A tyrosine sits on a loop of this target, just ahead of a helical stretch rich in leucine. With its greasy ring and hydrogen-bonding tip, it offers a binder two kinds of contact. The target is a cell division protein from Chitinophagaceae, possibly just one domain of it, and the binder is an 86-residue helical miniprotein.

Target: MATIKTSLQINAPVKIVFDLCRSIDLHIVSTQGSNEKAIAGVMTGLIEQDEKVTWEAKHLFRTRQFETLISAMTPYEYFRDEMIRGDFKSFYHEHFFEPNEKGTLMTDKVKLEAPYGLLGKLVNELYLKNYIKKFLLKRNLVIKQYAESGEWKTILNSND

Starting binder: MEELLEKLYEEIKEESKGMNPDEAEDLGIWAVIIVASLRFLYDMTDEEQELIAEILKLAEELFGGDEEKLNEIAEEPKEDMAEMSN

Structure prediction before any mutation:
């Protein structure tokens, strides 16, 4: 089991930051033109508790499908997504949002387990922790950019 | 390190039994990533290099003999780690 935790201060209201984090449209943008796309489930807009989305993207030298379920949500404070179908043994992502005087402190906690026993344990420690951490940091900087620059309006206002 | 590489080789062989092509490819990808990472992080003895070569040969079989794919995957950990050191 690999565990990753990252925090990022975002100088924008918590409502904006939270809604950007659950926006299917921003997730597509936040991969900076990668081949990541929603192929089933909630395909646009803001995902809600008990809803699913299936992602398809090239990760780790293969095109992979990753179906996630939003299994918990407390609006503007927290939500949790879990992999229900994909190439990991388990993948579990918690999102925390704490308003403060400068805006919002956003914290991500990811727990994942690669398949294939001892090989998976070594891959978790030697490679996957860093790979996922880099992916999260890159994604989170795009969220910060959109939230702080006013670009969030192109994502959230178009969804009414 | 030699004992770890021997265990990895045996586990890859055991896990590969009965795999469909997609599972076999994924197992092969993970195998190459791990031994390339270990080779980058640690100085390997001649015996350990031979075990790595055996693991890489097994991974190539899992790709259906695609040597180009094996080489592509093996180079990625070096590039990632070099970027982190900057």
């Amino acid at each position: 089991m690999a565990t990753i935790k990252t925090s990022l201060q975002i100088n924008a209201p918590v409502k904006i930051v939270f809604d950007l984090c659950r926006s299917i449209d921003l997730h597509i943008v936040s991969t900076q033109g990668s081949n990541e796309k929603a192929i089933a489930g909630v395909m646009t807009g803001l995902i809600e508790q008990d809803e699913k989305v299936t992602w398809e993207a090239k990760h780790l030298f293969r095109t992979r499908q990753f179906e996630t379920l939003i299994s918990a949500m407390t609006p503007y404070e927290y939500f949790r997504d879990e992999m229900i179908r994909g190439d990991f043994k388990s993948f579990y992502h918690e999102h925390f949002f704490e308003p403060n005087e400068k805006g919002t402190l956003m914290t991500d906690k990811v727990k994942l387990e690669a398949p294939y026993g001892l090989l998976g344990k070594l891959v978790n420690e030697l490679y996957l922790k860093n790979y996922i951490k880099k992916f999260l940091l890159k994604r989170n900087l795009v969220i910060k950019q959109y939230a702080e620059s006013g670009e969030w309006k192109t994502i959230l206002n178009s969804n009414d | 390190m030699e004992e770890l590489l021997e265990k990895l080789y045996e586990e890859i062989k055991e896990e590969s039994k009965g795999m469909n092509p997609d599972e076999a490819e994924d197992l092969g990808i993970w195998a190459v990533i791990i031994v390339a990472s270990l080779r980058f992080l640690y100085d390997m003895t001649d015996e350990e290099q031979e075990l790595i070569a055996e693991i890489l040969k097994l991974a190539e079989e899992l790709f259906g003999g695609d040597e180009e794919k094996l080489n592509e995957i093996a180079e990625e950990p070096k590039e990632d780690m070099a970027e982190m050191s900057n």

Every structure and binding outcome here comes from computation, and none has been measured.

That tyrosine is the target's Tyr116. Beside it, the target's Leu118, Leu119, Leu122, Val123 and Leu126 form a hydrophobic patch that meets the binder's first two helices. The binder's second helix also reaches the target's Arg62 and Arg64, while its fourth touches Phe61, Tyr127 and Asn130. Each mutant is compared with the reference, the best design so far, and replacements always refer to the binder.

Changing glutamate 25 to glutamine and isoleucine 33 to valine is predicted to make no difference to binding. The neutral Gln25 gives up a salt bridge with the target's Arg62, while Val33 still reaches the target's Tyr127. That bridge seems dispensable here, and the starting design remains the reference.

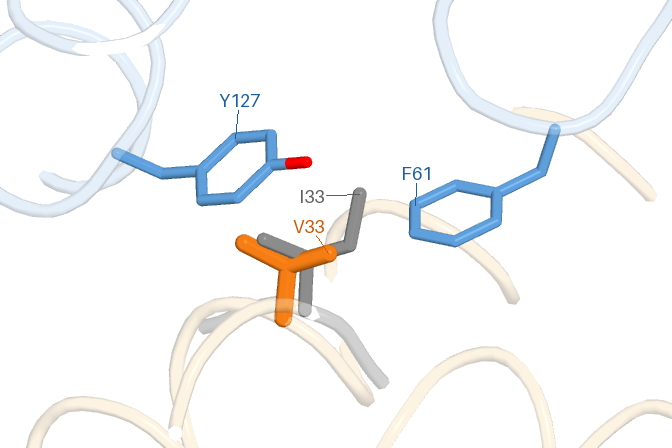
Isoleucine 33 to valine near the target's Phe61 and Tyr127, with the old side chain gray, the new one orange and target residues blue. These views use one predicted model apiece and draw its polar contacts as dashes; the text counts only contacts that most of the models share.

The predicted effect of alanine 31 to tyrosine with leucine 41 to alanine is negative. The original residues only graze the target's Leu119 and Leu126, respectively, yet the mutant cannot be placed reliably. A bulky ring may crowd the interface, or losing leucine may loosen the binder itself.

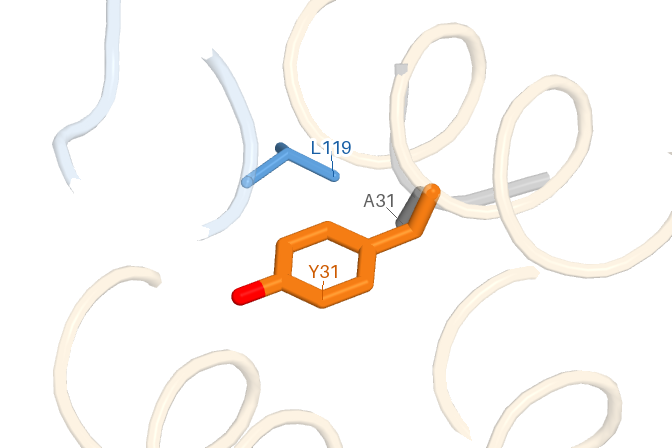
Alanine 31 to tyrosine beside the target's Leu119.

For tryptophan 30 to threonine with methionine 81 to glutamate, the computed call is a large gain. Thr30 keeps the target's Tyr116, Leu119 and Val123 but lets go of Leu60 and Leu128. Position 81 has no lasting target contact either way. The binder's Asp26 and Ile33 pick up contacts with the target's Tyr116 and Val123, so removing the big ring may let the helix settle better. Both replacements enter the reference.

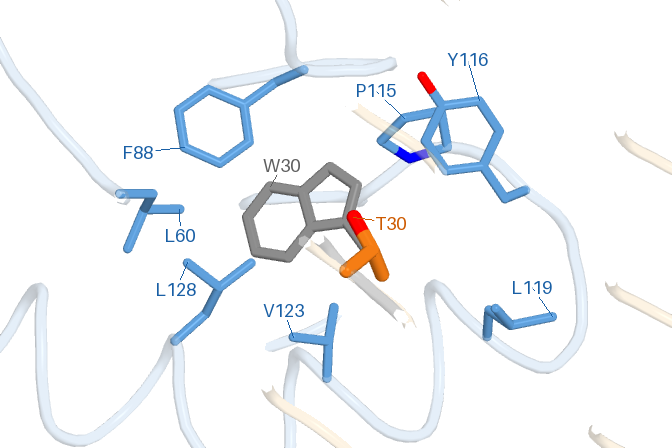
Tryptophan 30 to threonine among the target's Leu60, Tyr116, Leu119, Val123 and Leu128.

If we change aspartate 26 to asparagine and isoleucine 34 to glutamate, binding is expected to fall sharply. Asp26 pairs with the target's Arg64 and hydrogen-bonds to Tyr116, while the binder's Ile34 nestles among the target's Leu119, Leu122 and Val123. No convincing complex emerges, plausibly because burying a charge among those greasy residues is costly.

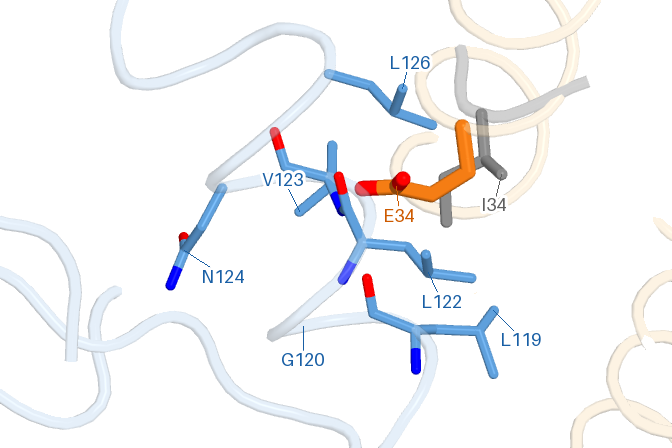
Isoleucine 34 to glutamate, laid onto the reference pose near the target's Leu119, Leu122 and Val123.

Changing glutamate 11 to aspartate and glutamate 15 to methionine is predicted to impair binding severely. In the reference, Glu11 lies against the target's Leu118 and Leu119, and Glu15 against its Tyr116. The mutant's placement is uncertain. The shorter aspartate may bring charge too near the leucines, though the pair cannot be separated here.

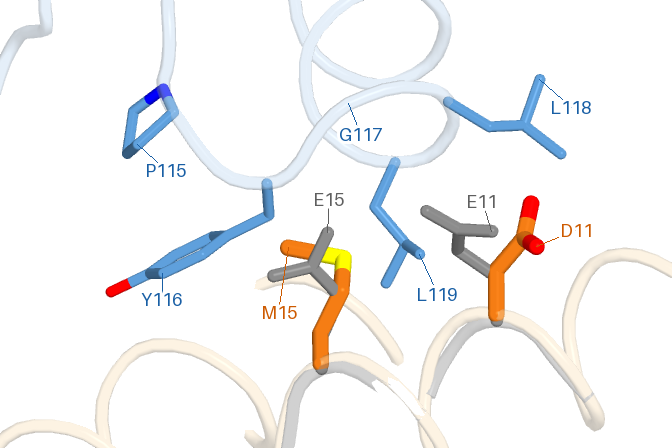
Glutamate 11 to aspartate and glutamate 15 to methionine, laid onto the reference pose near the target's Tyr116, Leu118 and Leu119.

The modelled effect of glutamate 15 to aspartate with leucine 38 to phenylalanine is negative. Phe38 touches the target's Leu122 as well as Leu126, but Asp15 hardly reaches Tyr116, and the binder's Glu11 loses the target's Leu119. The weakened first helix may outweigh what the ring adds.

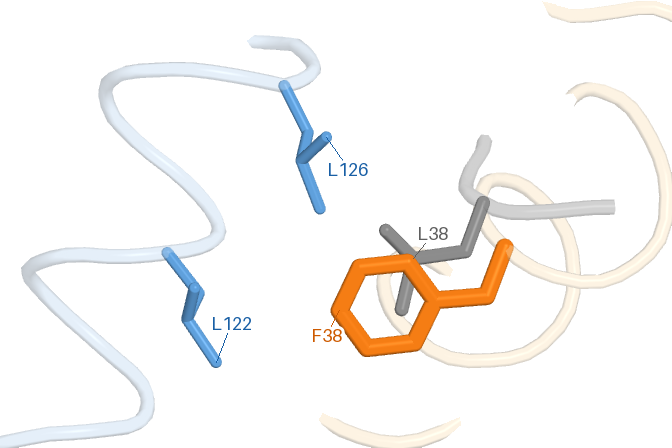
Leucine 38 to phenylalanine beside the target's Leu122 and Leu126.

The prediction for aspartate 26 to tyrosine with glutamate 76 to phenylalanine is a large loss. Tyrosine cannot reproduce Asp26's salt bridge with the target's Arg64 and may be too big for that polar spot. Glu76 rests on the target's Phe61, but without a trustworthy model of the mutant, we cannot tell how a ring fares there.

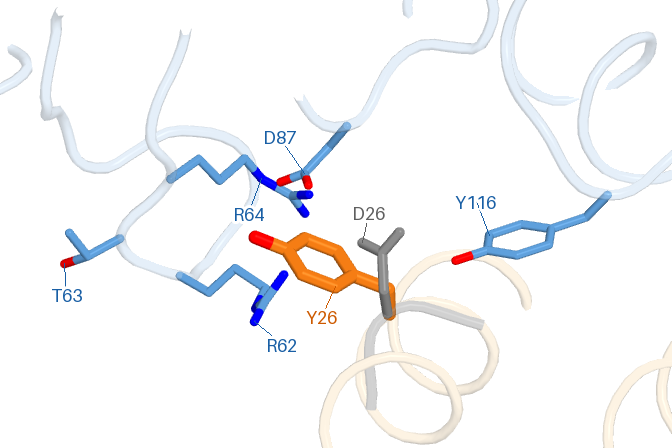
Aspartate 26 to tyrosine, laid onto the reference pose near the target's Arg62, Arg64, Asp87 and Tyr116.

With isoleucine 29 to alanine and isoleucine 33 to methionine, predicted binding goes down steeply. Ala29 no longer reaches the target's Phe61 and Arg62. Met33 keeps the target's Tyr127, adding a backbone hydrogen bond, but loses Phe61 and Val123. The whole binder shifts, suggesting that these branched side chains help seat it.

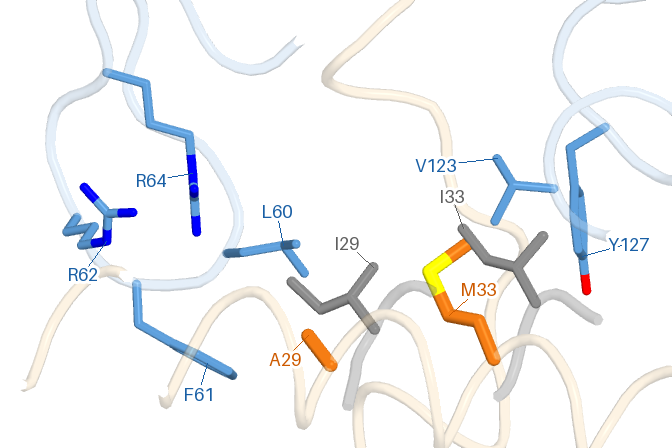
Isoleucine 29 to alanine and isoleucine 33 to methionine near the target's Phe61, Arg62, Val123 and Tyr127.

Changing aspartate 26 to asparagine and isoleucine 34 to valine is predicted to improve binding. Asn26 hydrogen-bonds to the target's Arg64 and Tyr116 without needing a charge, and Val34 retains its Leu119, Leu122 and Val123. This becomes the reference. It differs from the earlier Asn26 mutant only at position 34, so valine clearly suits that hydrophobic spot better than glutamate in these models.

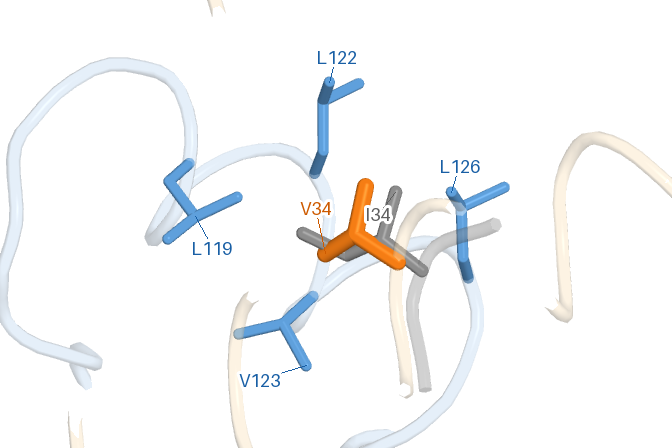
Isoleucine 34 to valine against the target's Leu119, Leu122 and Val123.

The computed effect of aspartate 22 to histidine with proline 77 to serine is positive. Asp22 makes just a backbone hydrogen bond with the target's Arg62, whereas His22 lies against that arginine and hydrogen-bonds to both it and Asp87. The binder's Asn26 trades its hydrogen bond to the target's Tyr116 for one to Asp87. Ser77 only brushes the target, so the richer polar network is the likelier explanation. Both replacements are kept.

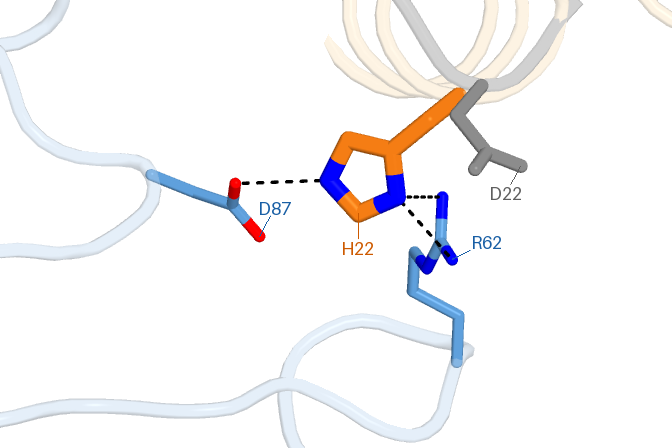
Aspartate 22 to histidine near the target's Arg62 and Asp87.

For leucine 38 to glutamate with lysine 69 to phenylalanine, the predicted call is a large loss. Leu38 covers the target's Leu126, while Lys69 scarcely meets its Phe61. The mutant finds no dependable position, perhaps because another charge lands on the hydrophobic patch.

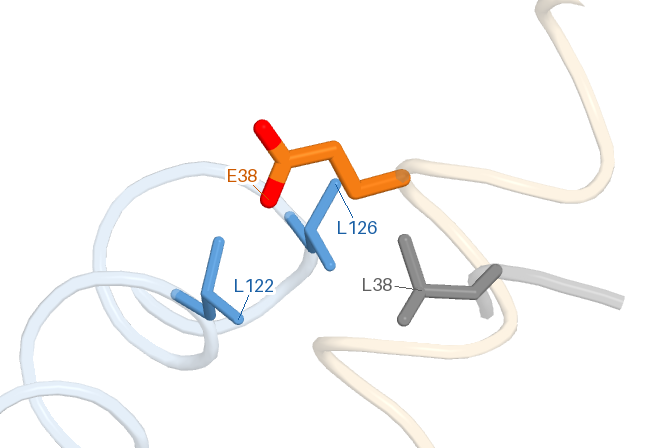
Leucine 38 to glutamate, laid onto the reference pose near the target's Leu122 and Leu126.

If asparagine 26 to lysine and threonine 30 to leucine are applied, binding is expected to drop sharply. Lys26 forms a salt bridge with the target's Asp87 but abandons Arg64, and Leu30 adds a contact with the target's Pro115. Meanwhile the binder's Ile12 and Glu15 lose the target's Leu119 and Tyr116. The larger side chains may nudge the first helix away, and lysine brings positive charge near the target's arginines.

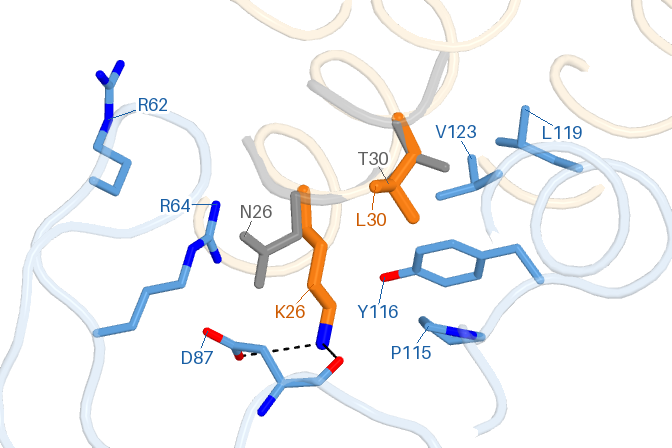
Asparagine 26 to lysine and threonine 30 to leucine near the target's Arg64, Asp87, Pro115 and Tyr116.

Changing leucine 27 to isoleucine and methionine 84 to asparagine is expected to leave binding about the same. Ile27 still meets the target's Tyr116, and Asn84 keeps its Asn130 while adding a hydrogen bond to Lys134. Other binder residues slip off Tyr116, which may cancel any benefit. The reference stands.

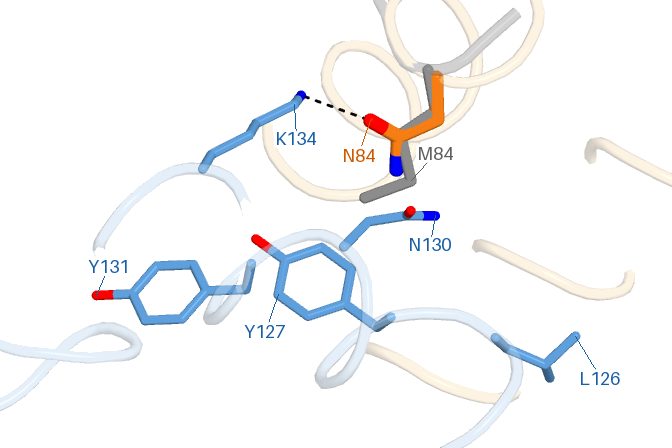
Methionine 84 to asparagine near the target's Asn130 and Lys134.

The predicted effect of threonine 30 to glutamate with methionine 84 to glutamine is strongly negative. No reliable complex is found. Since position 84 has just accepted a similar amide, suspicion falls on Glu30, which would put a charge against the target's Tyr116, Leu119 and Val123.

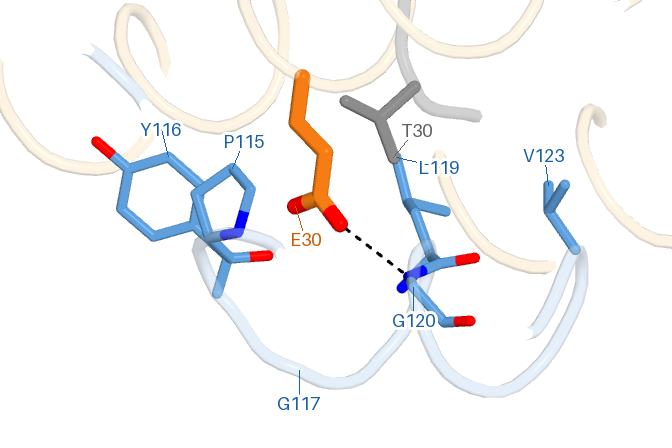
Threonine 30 to glutamate near the target's Tyr116, Leu119 and Val123.

The modelled verdict on lysine 69 to asparagine with isoleucine 73 to valine is a loss. Val73 stays on the target's Phe61. Asn69 gains a hydrogen bond to the target's Arg62, but the binder's His22 loses its own, along with its packing there. The new bond may come at the expense of a better arrangement.

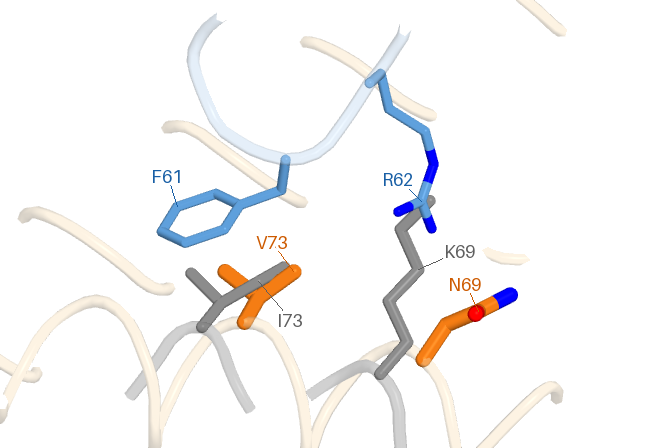
Lysine 69 to asparagine and isoleucine 73 to valine near the target's Phe61 and Arg62.

With leucine 27 to valine and glutamate 72 to glutamine, predicted binding stays flat. Val27 still touches the target's Tyr116, and Gln72 gives up only a faint contact with its Phe61. Position 27 seems content with any of these branched hydrophobic residues, and the reference is unchanged.

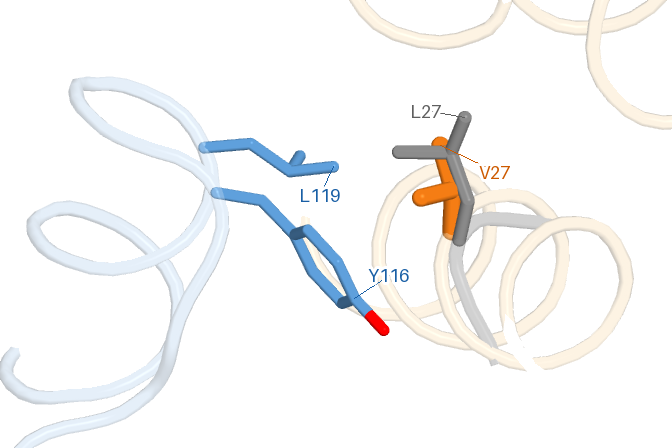
Leucine 27 to valine near the target's Tyr116 and Leu119.

Changing leucine 8 to arginine and threonine 30 to leucine is predicted to do severe harm to binding. Leu8 sits among the target's Leu118, Leu119 and Leu122, an unwelcoming place for a charge, and leucine may again be too bulky at position 30. The mutant's placement is too uncertain to tell these apart.

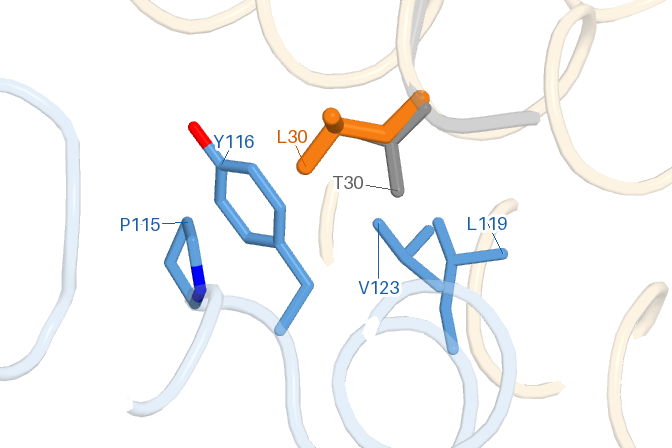
Threonine 30 to leucine, laid onto the reference pose near the target's Tyr116, Leu119 and Val123.

The computed effect of glutamate 15 to methionine with methionine 84 to tryptophan is positive. Met15 offers the target's Tyr116 an uncharged neighbor. Trp84 spreads across the target's Tyr127, Asn130 and Tyr131, where methionine reached only Asn130. Either could help, and both are kept. Met15's presence here also suggests that Asp11 was the trouble in their earlier pairing, although the background has changed.

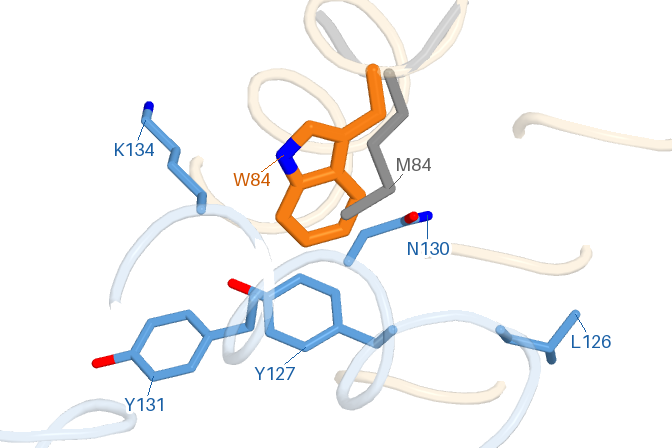
Methionine 84 to tryptophan against the target's Tyr127, Asn130 and Tyr131.

This last mutant is the best overall, with a confidently modelled interface and far better predicted binding than the start. It carries Met15, His22, Asn26, Thr30, Val34, Ser77, Glu81 and Trp84.

Final binder: MEELLEKLYEEIKEMSKGMNPHEAENLGITAVIVVASLRFLYDMTDEEQELIAEILKLAEELFGGDEEKLNEIAEESKEDEAEWSN

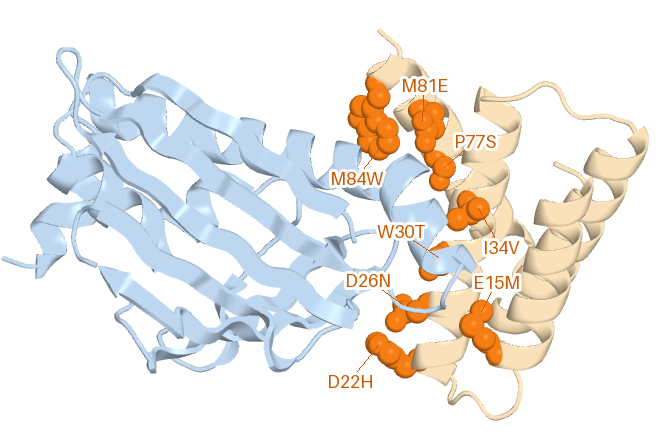
The whole final complex, with the target pale blue, the binder pale orange and side chains that differ from the start as orange spheres.

The predictions favor a binder that covers the target's leucine patch with uncharged side chains of modest size: Leu8, Val34 and Leu38, with a small Thr30 beside them. The target's Tyr116 suits Met15, Met19 and a branched hydrophobic residue at binder position 27, while the binder's Ile29 and Ile33 hold the target's Phe61. Around the target's Arg62, Arg64 and Asp87, compact hydrogen-bonding residues such as His22 and Asn26 fare well. At the edge, the target's Tyr127 and Tyr131 leave room for a large ring at binder position 84.

Because replacements came in pairs, most single-position lessons are inferences. Still, the predictions argue against charge at binder positions 8, 30, 34 and 38, bulk at 26 and 30, and shortening at 11 and 29. They also discourage buying a new contact at the cost of the existing fit.